Biochemist: The target is a Tsi6 domain-containing protein from Cellvibrionaceae, possibly just one domain of it: MNLLNVERAALQAIDKFTNQKIINTNDPSIQSILAQLNFIASCAKQGKNPRSSLPEGKSFTYGIISSREFASPDELELKKYLIEVDKELYPEAYKS

The binder is a nanobody, numbered sequentially along its chain, and starts as: EVQLVESGGGLVQAGGSLRLSCVASGIDVDDSGIAWYRQPPGNERDWVATIALDLTRYADSVKGRFTVSRDNAKNTLYLQMNSLEPEDTATYYCWDFWWEIWGQGTLVTVSS

Here is the predicted structure of the unmutated complex.
Amino acid sequence: MNLLNVERAALQAIDKFTNQKIINTNDPSIQSILAQLNFIASCAKQGKNPRSSLPEGKSFTYGIISSREFASPDELELKKYLIEVDKELYPEAYKS
Amino acid sequence: EVQLVESGGGLVQAGGSLRLSCVASGIDVDDSGIAWYRQPPGNERDWVATIALDLTRYADSVKGRFTVSRDNAKNTLYLQMNSLEPEDTATYYCWDFWWEIWGQGTLVTVSS
Repeated sequence: MNLLNVERAALQAIDKFTNQKIINTNDPSIQSILAQLNFIASCAKQGKNPRSSLPEGKSFTYGIISSREFASPDELELKKYLIEVDKELYPEAYKS
Repeated sequence: EVQLVESGGGLVQAGGSLRLSCVASGIDVDDSGIAWYRQPPGNERDWVATIALDLTRYADSVKGRFTVSRDNAKNTLYLQMNSLEPEDTATYYCWDFWWEIWGQGTLVTVSS
């Protein structure tokens, strides 16, 4: 895991989610995604592994939320930024 | 069992200040991700602020006026509200995004 790349990807996703009119940012599901991205970026900035910093028994849910709720072409474009975060956070799942 | 209980709401004049509390049970606020929402009468819930690992974020409408803090010894999150305006009138909720649990809310009424 490269924490500089994790931070960069998370900040880019945050920027895209906050600078768009496609989805309602007051939606609790969207605020959950944003909170998780901010948590990831903060951990990475501090030199901490975000996966190890989760509360006991918790896992990131931004992937489940986006798979369940994003369907339109514009929403799927936003999902690509979450995929980039996921690639940096779980590089072992994406290696080839 | 995870529970969130809000308190500190009341009637306050415009320009005044009020501090809301969110007391957590079953989780440590230090490890939690908690947001404040508000629901004005007859309207949808609006996001107000979030705190996770001391990282705070605020809605534009409250930046500079509201501050989130926590007291780990009391397992409590605070929302300090300054320079209150009538449009801040709402029921304020705290919400944990890991357990997806809402508190029951506390009413804030800001009069002119």

Where do they meet?

Structural biologist: The structures and binding effects here are all predicted by a model, and none is an experimental finding. The nanobody covers a helical stretch of the target from P28 to S42, plus nearby loops. Its framework meets target N26, P28 and Q31, CDR2 lies against target N38, F39 and S42, and CDR3 reaches from the helix to target P55 and K58.

Biochemist: That is our template until a variant comes out ahead and replaces it. What does L55A do?

Structural biologist: It comes out about level in the prediction, so the template stays. Leucine in CDR2 touches target N38 and S42. Alanine keeps only N38, while binder A52 picks up target F39. The long side chain seems dispensable.

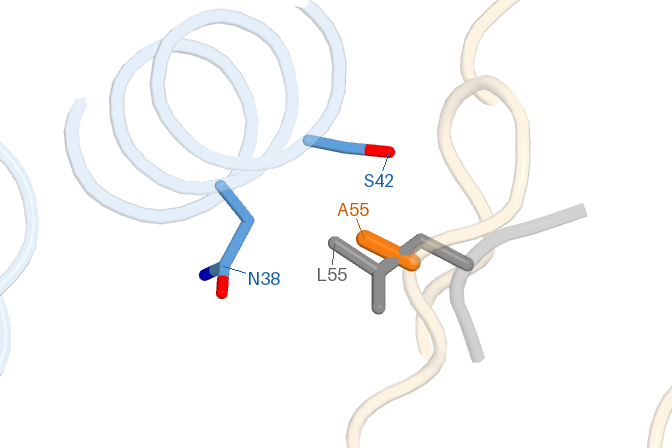
L55A beside target N38 and S42, with the old side chain gray, the new one orange and target residues blue. Only one of the repeated predictions is pictured each time, with dashes for its possible hydrogen bonds; some don't hold up in repeat predictions, and the text doesn't count them.

Biochemist: What about F97Y in CDR3?

Structural biologist: That variant comes out far behind in the prediction. Phenylalanine rests against target A35 and Q36, but with tyrosine the binder cannot be placed reliably. The added hydroxyl may be hard to accommodate.

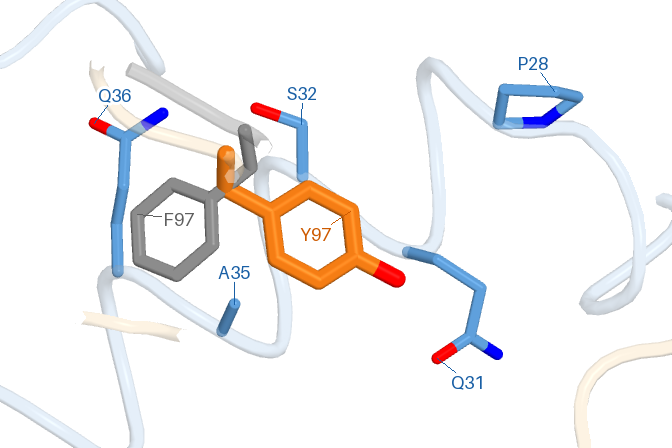
F97Y with target P28, Q31, S32, A35 and Q36.

Biochemist: And T50P in CDR2?

Structural biologist: The prediction puts it far behind. Threonine only grazes target Q31 and A35, yet proline leaves no dependable binding arrangement. Proline restricts the backbone and lacks an amide hydrogen, so it may distort the strand supporting CDR2.

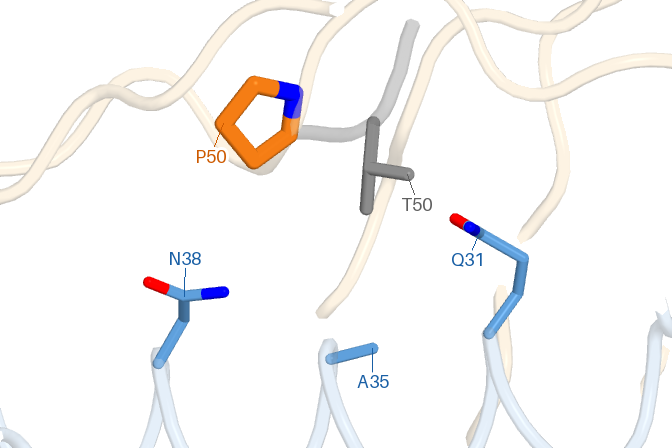
T50P near target Q31, A35 and N38.

Biochemist: How does L55K+R57K fare?

Structural biologist: It lands far behind in the prediction. In the template, L55 contacts target N38 and S42, while R57 hydrogen-bonds to target Q31 and leans on N38. The double lysine variant has no trustworthy placement, and neither swap can be blamed individually.

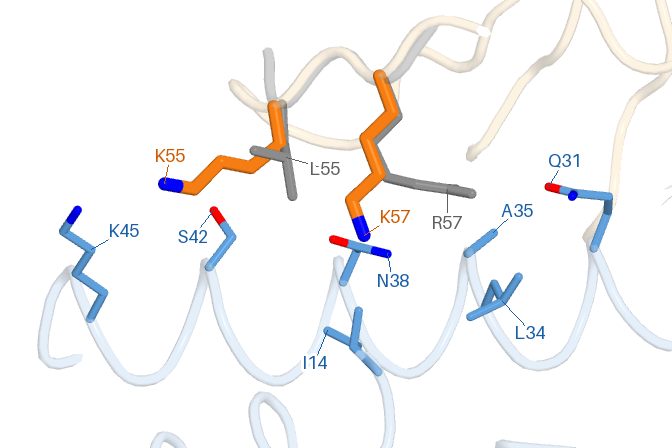
L55K+R57K laid onto the template's pose, near target Q31, N38, S42 and K45.

Biochemist: What happens with A52L in CDR2?

Structural biologist: It comes out far ahead in the prediction and becomes the template. Alanine hardly reaches target F39, whereas leucine packs against it, plausibly burying more of that hydrophobic ring. The surroundings adjust too. Binder D31 and L53 gain target P55, and binder Y37 gains target P28, while CDR3 gives up some contact with target Q36, L54 and P55.

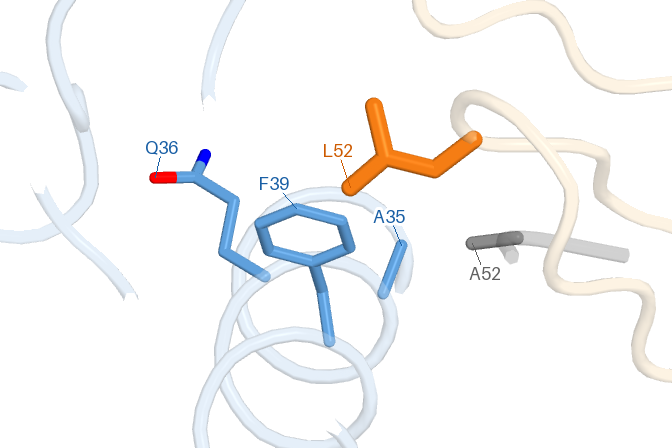
A52L beside target A35, Q36 and F39.

Biochemist: With L52 in place, what does R57P do?

Structural biologist: This one falls far behind in the prediction. Arginine lies against target N38 in this template, and with proline the binder's position becomes uncertain. Both the lost side chain and the constrained backbone could contribute.

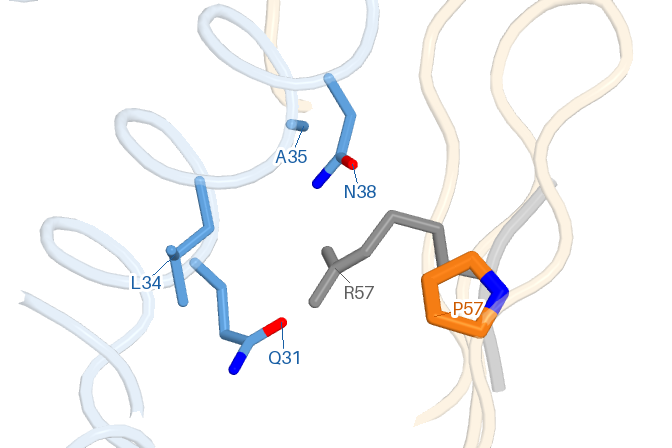
R57P with target Q31, L34, A35 and N38.

Biochemist: And L52S?

Structural biologist: Serine comes out far behind in the prediction. It only brushes target A35, N38 and F39, where leucine packs on F39. Despite gains elsewhere, binder L55 also loses target F39, and binder D31 and L53 lose target P55. A small polar group seems a poor cover for the aromatic ring.

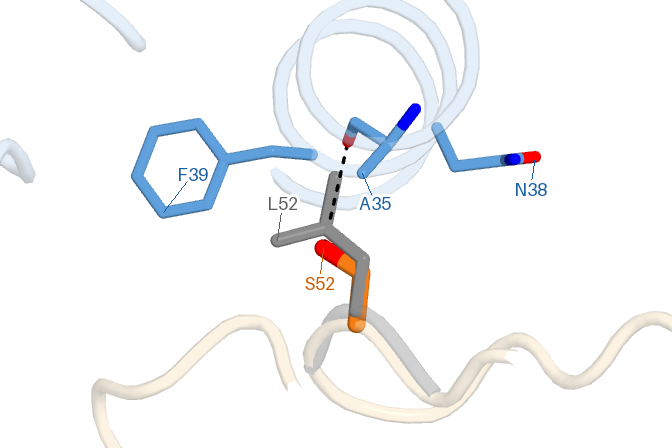
L52S near target A35, N38 and F39, with the old binder laid onto the new pose.

Biochemist: What about its neighbor, with L53S?

Structural biologist: In the prediction, it comes out behind. Leucine spans target F39 and P55, while serine keeps only F39. A longer hydrophobic side chain probably helps by bridging the target's helix and loop.

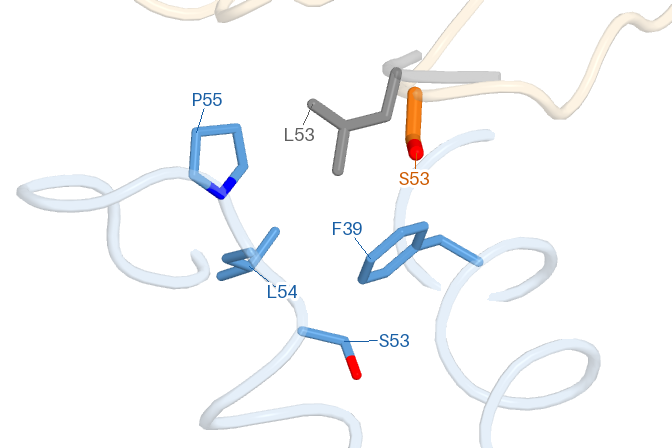
L53S with target F39, S53, L54 and P55.

Biochemist: How does D31E+R57K compare?

Structural biologist: The pair comes out behind in the prediction. Both swaps preserve charge and contacts, with E31 in CDR1 still on target P55 and K57 still on target N38. Binder Y37 even gains target N26. The contacts don't explain the setback.

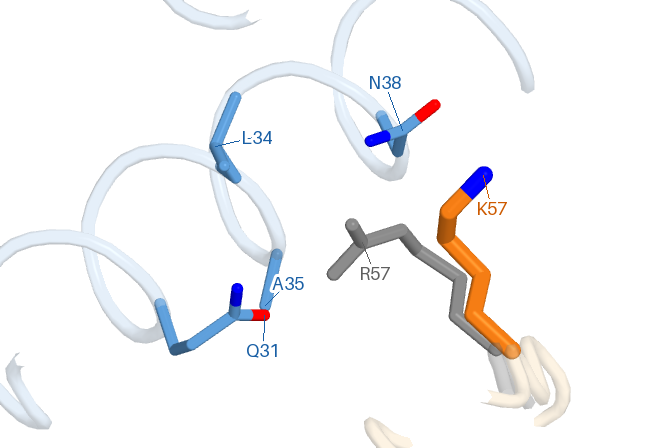
R57K beside target Q31, L34, A35 and N38.

Biochemist: What does F97Y do on the template carrying L52?

Structural biologist: It finishes behind in the prediction. Tyrosine keeps phenylalanine's contacts with target S32 and A35 and adds Q31, but binder W98 loses target Q36. Tyrosine trails on both templates, which suggests that enlarging this ring suits the site poorly.

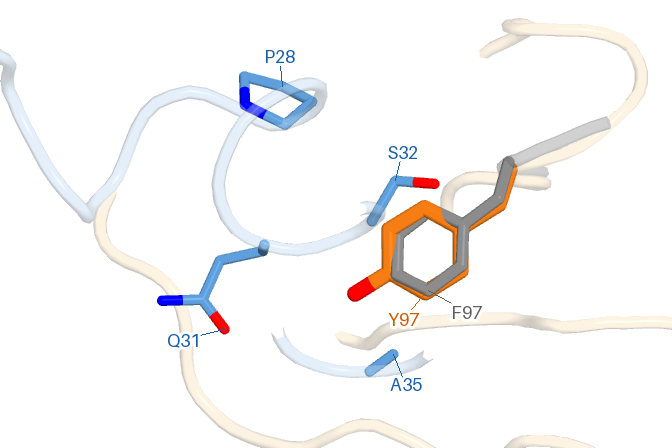
F97Y with target P28, Q31, S32 and A35.

Biochemist: And L55F?

Structural biologist: The prediction leaves it far behind. Leucine sits against target N38 and F39, and phenylalanine trades both for target S42. Since alanine is tolerated on the starting template, the likely trouble is a rigid ring too bulky for this spot.

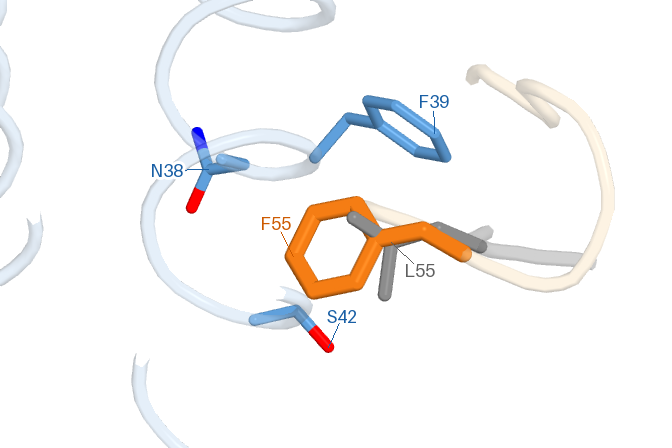
L55F near target N38, F39 and S42.

Biochemist: What comes of G33F+L55V?

Structural biologist: Together they come out ahead in the prediction, and both enter the template. Glycine in CDR1 has no consistent contact, whereas F33 lies across target S32, A35 and Q36. V55 retains target N38 and F39. Binder F97 shifts from target A35 toward P28, and binder W98 loses target Q36 and T61. Covering more helix with the new ring is a plausible benefit, but neither swap is tested alone.

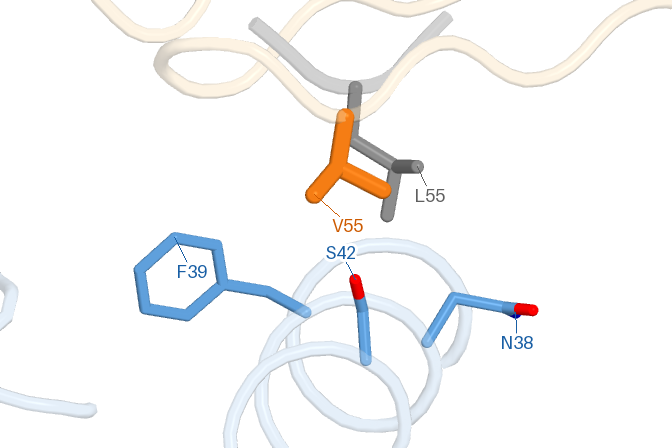
L55V beside target N38, F39 and S42.

Biochemist: How about L52V+R57L?

Structural biologist: That combination ends up far behind in the prediction. Valine still reaches target F39 and adds A35. L57 keeps target N38 but lacks arginine's hydrogen bond to target Q31 and its contact with L34. Among other shifts, binder L53 loses target P55 and binder V55 loses target F39. Either the shorter side chain or the missing hydrogen-bond donor could be responsible.

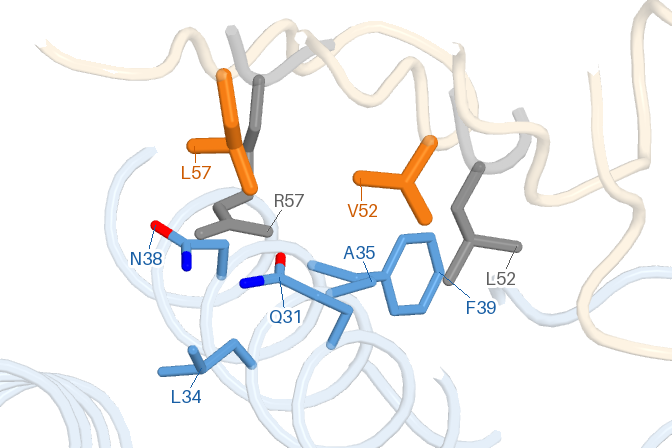
L52V+R57L with target Q31, L34, A35, N38 and F39.

Biochemist: What does F97D do?

Structural biologist: Aspartate comes out ahead in the prediction and joins the template. Phenylalanine here touches target P28, Q31 and S32, while aspartate concentrates on S32 and forms a hydrogen bond to it. With binder F33 now covering the nearby helix, a short acceptor may serve better than another ring. Elsewhere, binder D46 gains packing on target N26 and binder L53 on target L54, though binder Y37 loses a hydrogen bond to the target's N26 backbone.

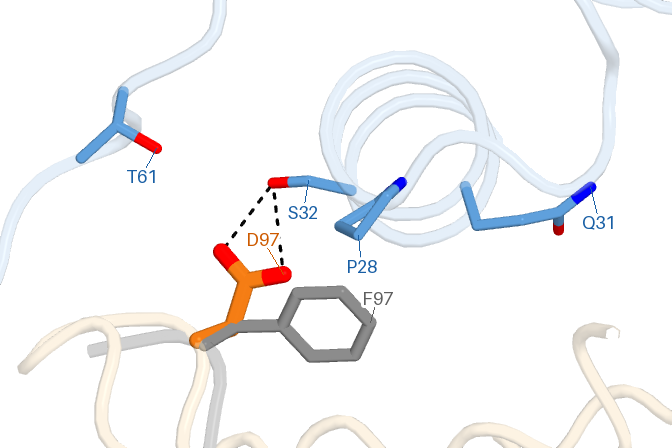
F97D near target P28, Q31, S32 and T61.

Biochemist: And D31F in CDR1?

Structural biologist: It comes out far behind in the prediction. Both side chains touch target P55, so the contacts offer no explanation. Perhaps the position is partly exposed to water, which would suit aspartate better than a hydrophobic ring.

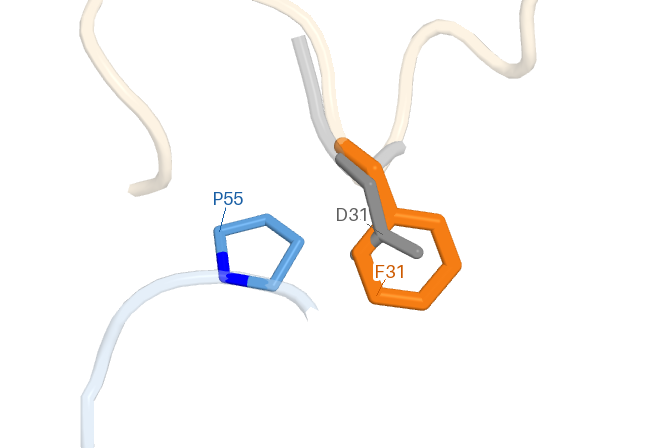
D31F beside target P55.

Biochemist: Where does F33H land?

Structural biologist: Behind the template in the prediction. Histidine keeps target S32 and A35 but loses Q36, and binder L52 takes over from T50 against target A35. The smaller, more polar ring probably covers this helical surface less well.

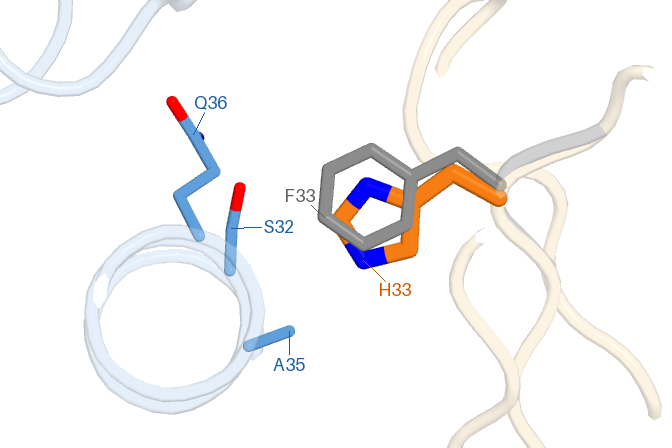
F33H with target S32, A35 and Q36.

Biochemist: What about R57N?

Structural biologist: The prediction places it behind. Asparagine retains target N38 but loses the hydrogen bond to target Q31 and the packing against L34. Binder V55 also loses target N38, and binder D46 its packing on target N26. Asparagine can donate hydrogen bonds, but apparently lacks the reach.

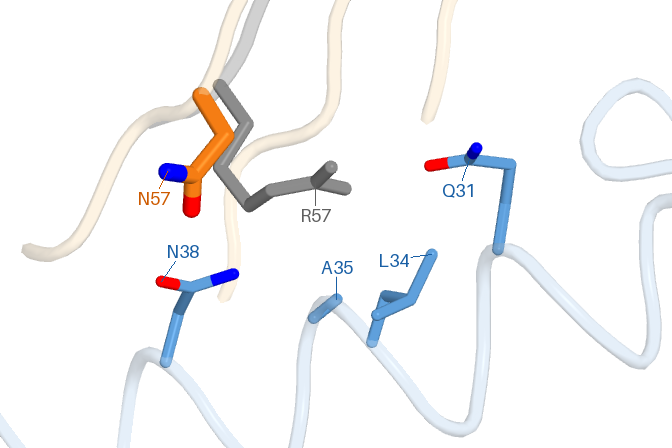
R57N near target Q31, L34, A35 and N38.

Biochemist: And E100Q in CDR3?

Structural biologist: Variant and template come out roughly even in the prediction, so E100 stays. Glutamate forms a salt bridge with target R68, while neutral glutamine makes no lasting contact. That bridge seems to add little, perhaps because water competes for both charges.

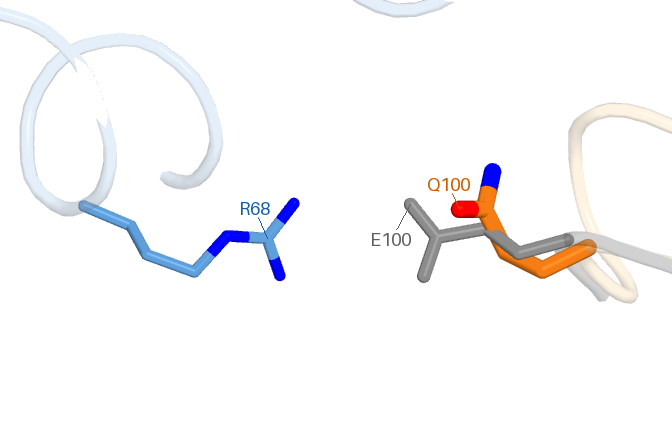
E100Q beside target R68.

Biochemist: How does L52Q fare?

Structural biologist: Glutamine comes out far behind in the prediction. Leucine nestles against target Q36 and F39, and with the polar amide no reliable complex emerges. Taken with alanine and serine, this suggests the position needs both size and hydrophobic character.

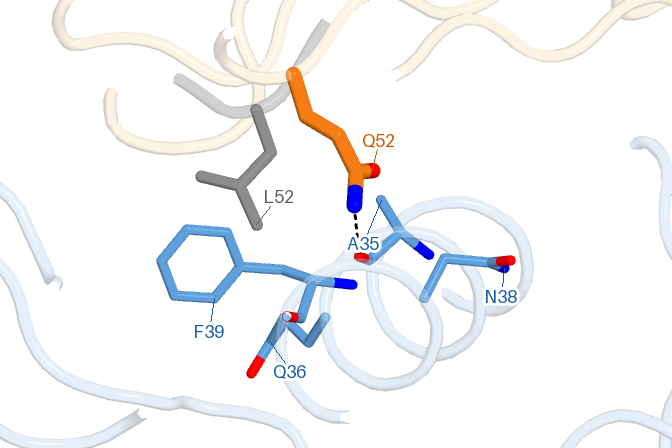
L52Q with target A35, Q36, N38 and F39.

Biochemist: Which design is best overall?

Structural biologist: The one carrying G33F+A52L+L55V+F97D. It comes out far ahead of the start in the prediction, with a confidently modelled interface. Its sequence is: EVQLVESGGGLVQAGGSLRLSCVASGIDVDDSFIAWYRQPPGNERDWVATILLDVTRYADSVKGRFTVSRDNAKNTLYLQMNSLEPEDTATYYCWDDWWEIWGQGTLVTVSS

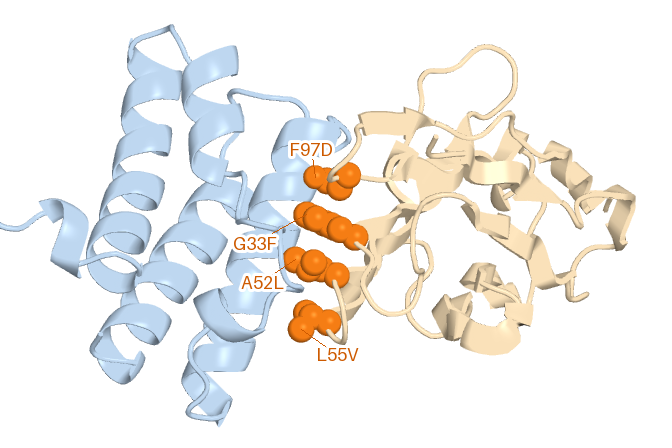
The whole final complex, with the target pale blue, the binder pale orange and side chains that differ from the start as orange spheres.

Biochemist: So what does this target want from a binder?

Structural biologist: The predictions favor hydrophobic cover for target F39, above all from leucine at binder position 52, with binder L53 bridging to target L54 and P55. A modest aliphatic side chain suits position 55. Along the helix, they favor phenylalanine at 33 over target S32, A35 and Q36, aspartate at 97 bonding to target S32 when F33 is present, and arginine at 57 reaching target Q31.

Binder D46 and W47 hydrogen-bond to target N26, binder Y37, W95 and W102 surround target P28, and binder W98 meets the target loop around K58, although no swap tests these. The charge at binder position 100 appears optional.

In the binder, the predictions disfavor small or polar residues at 52, serine at 53, phenylalanine at 31 or 55, histidine at 33, tyrosine at 97, shorter replacements for R57, and proline at 50 or 57.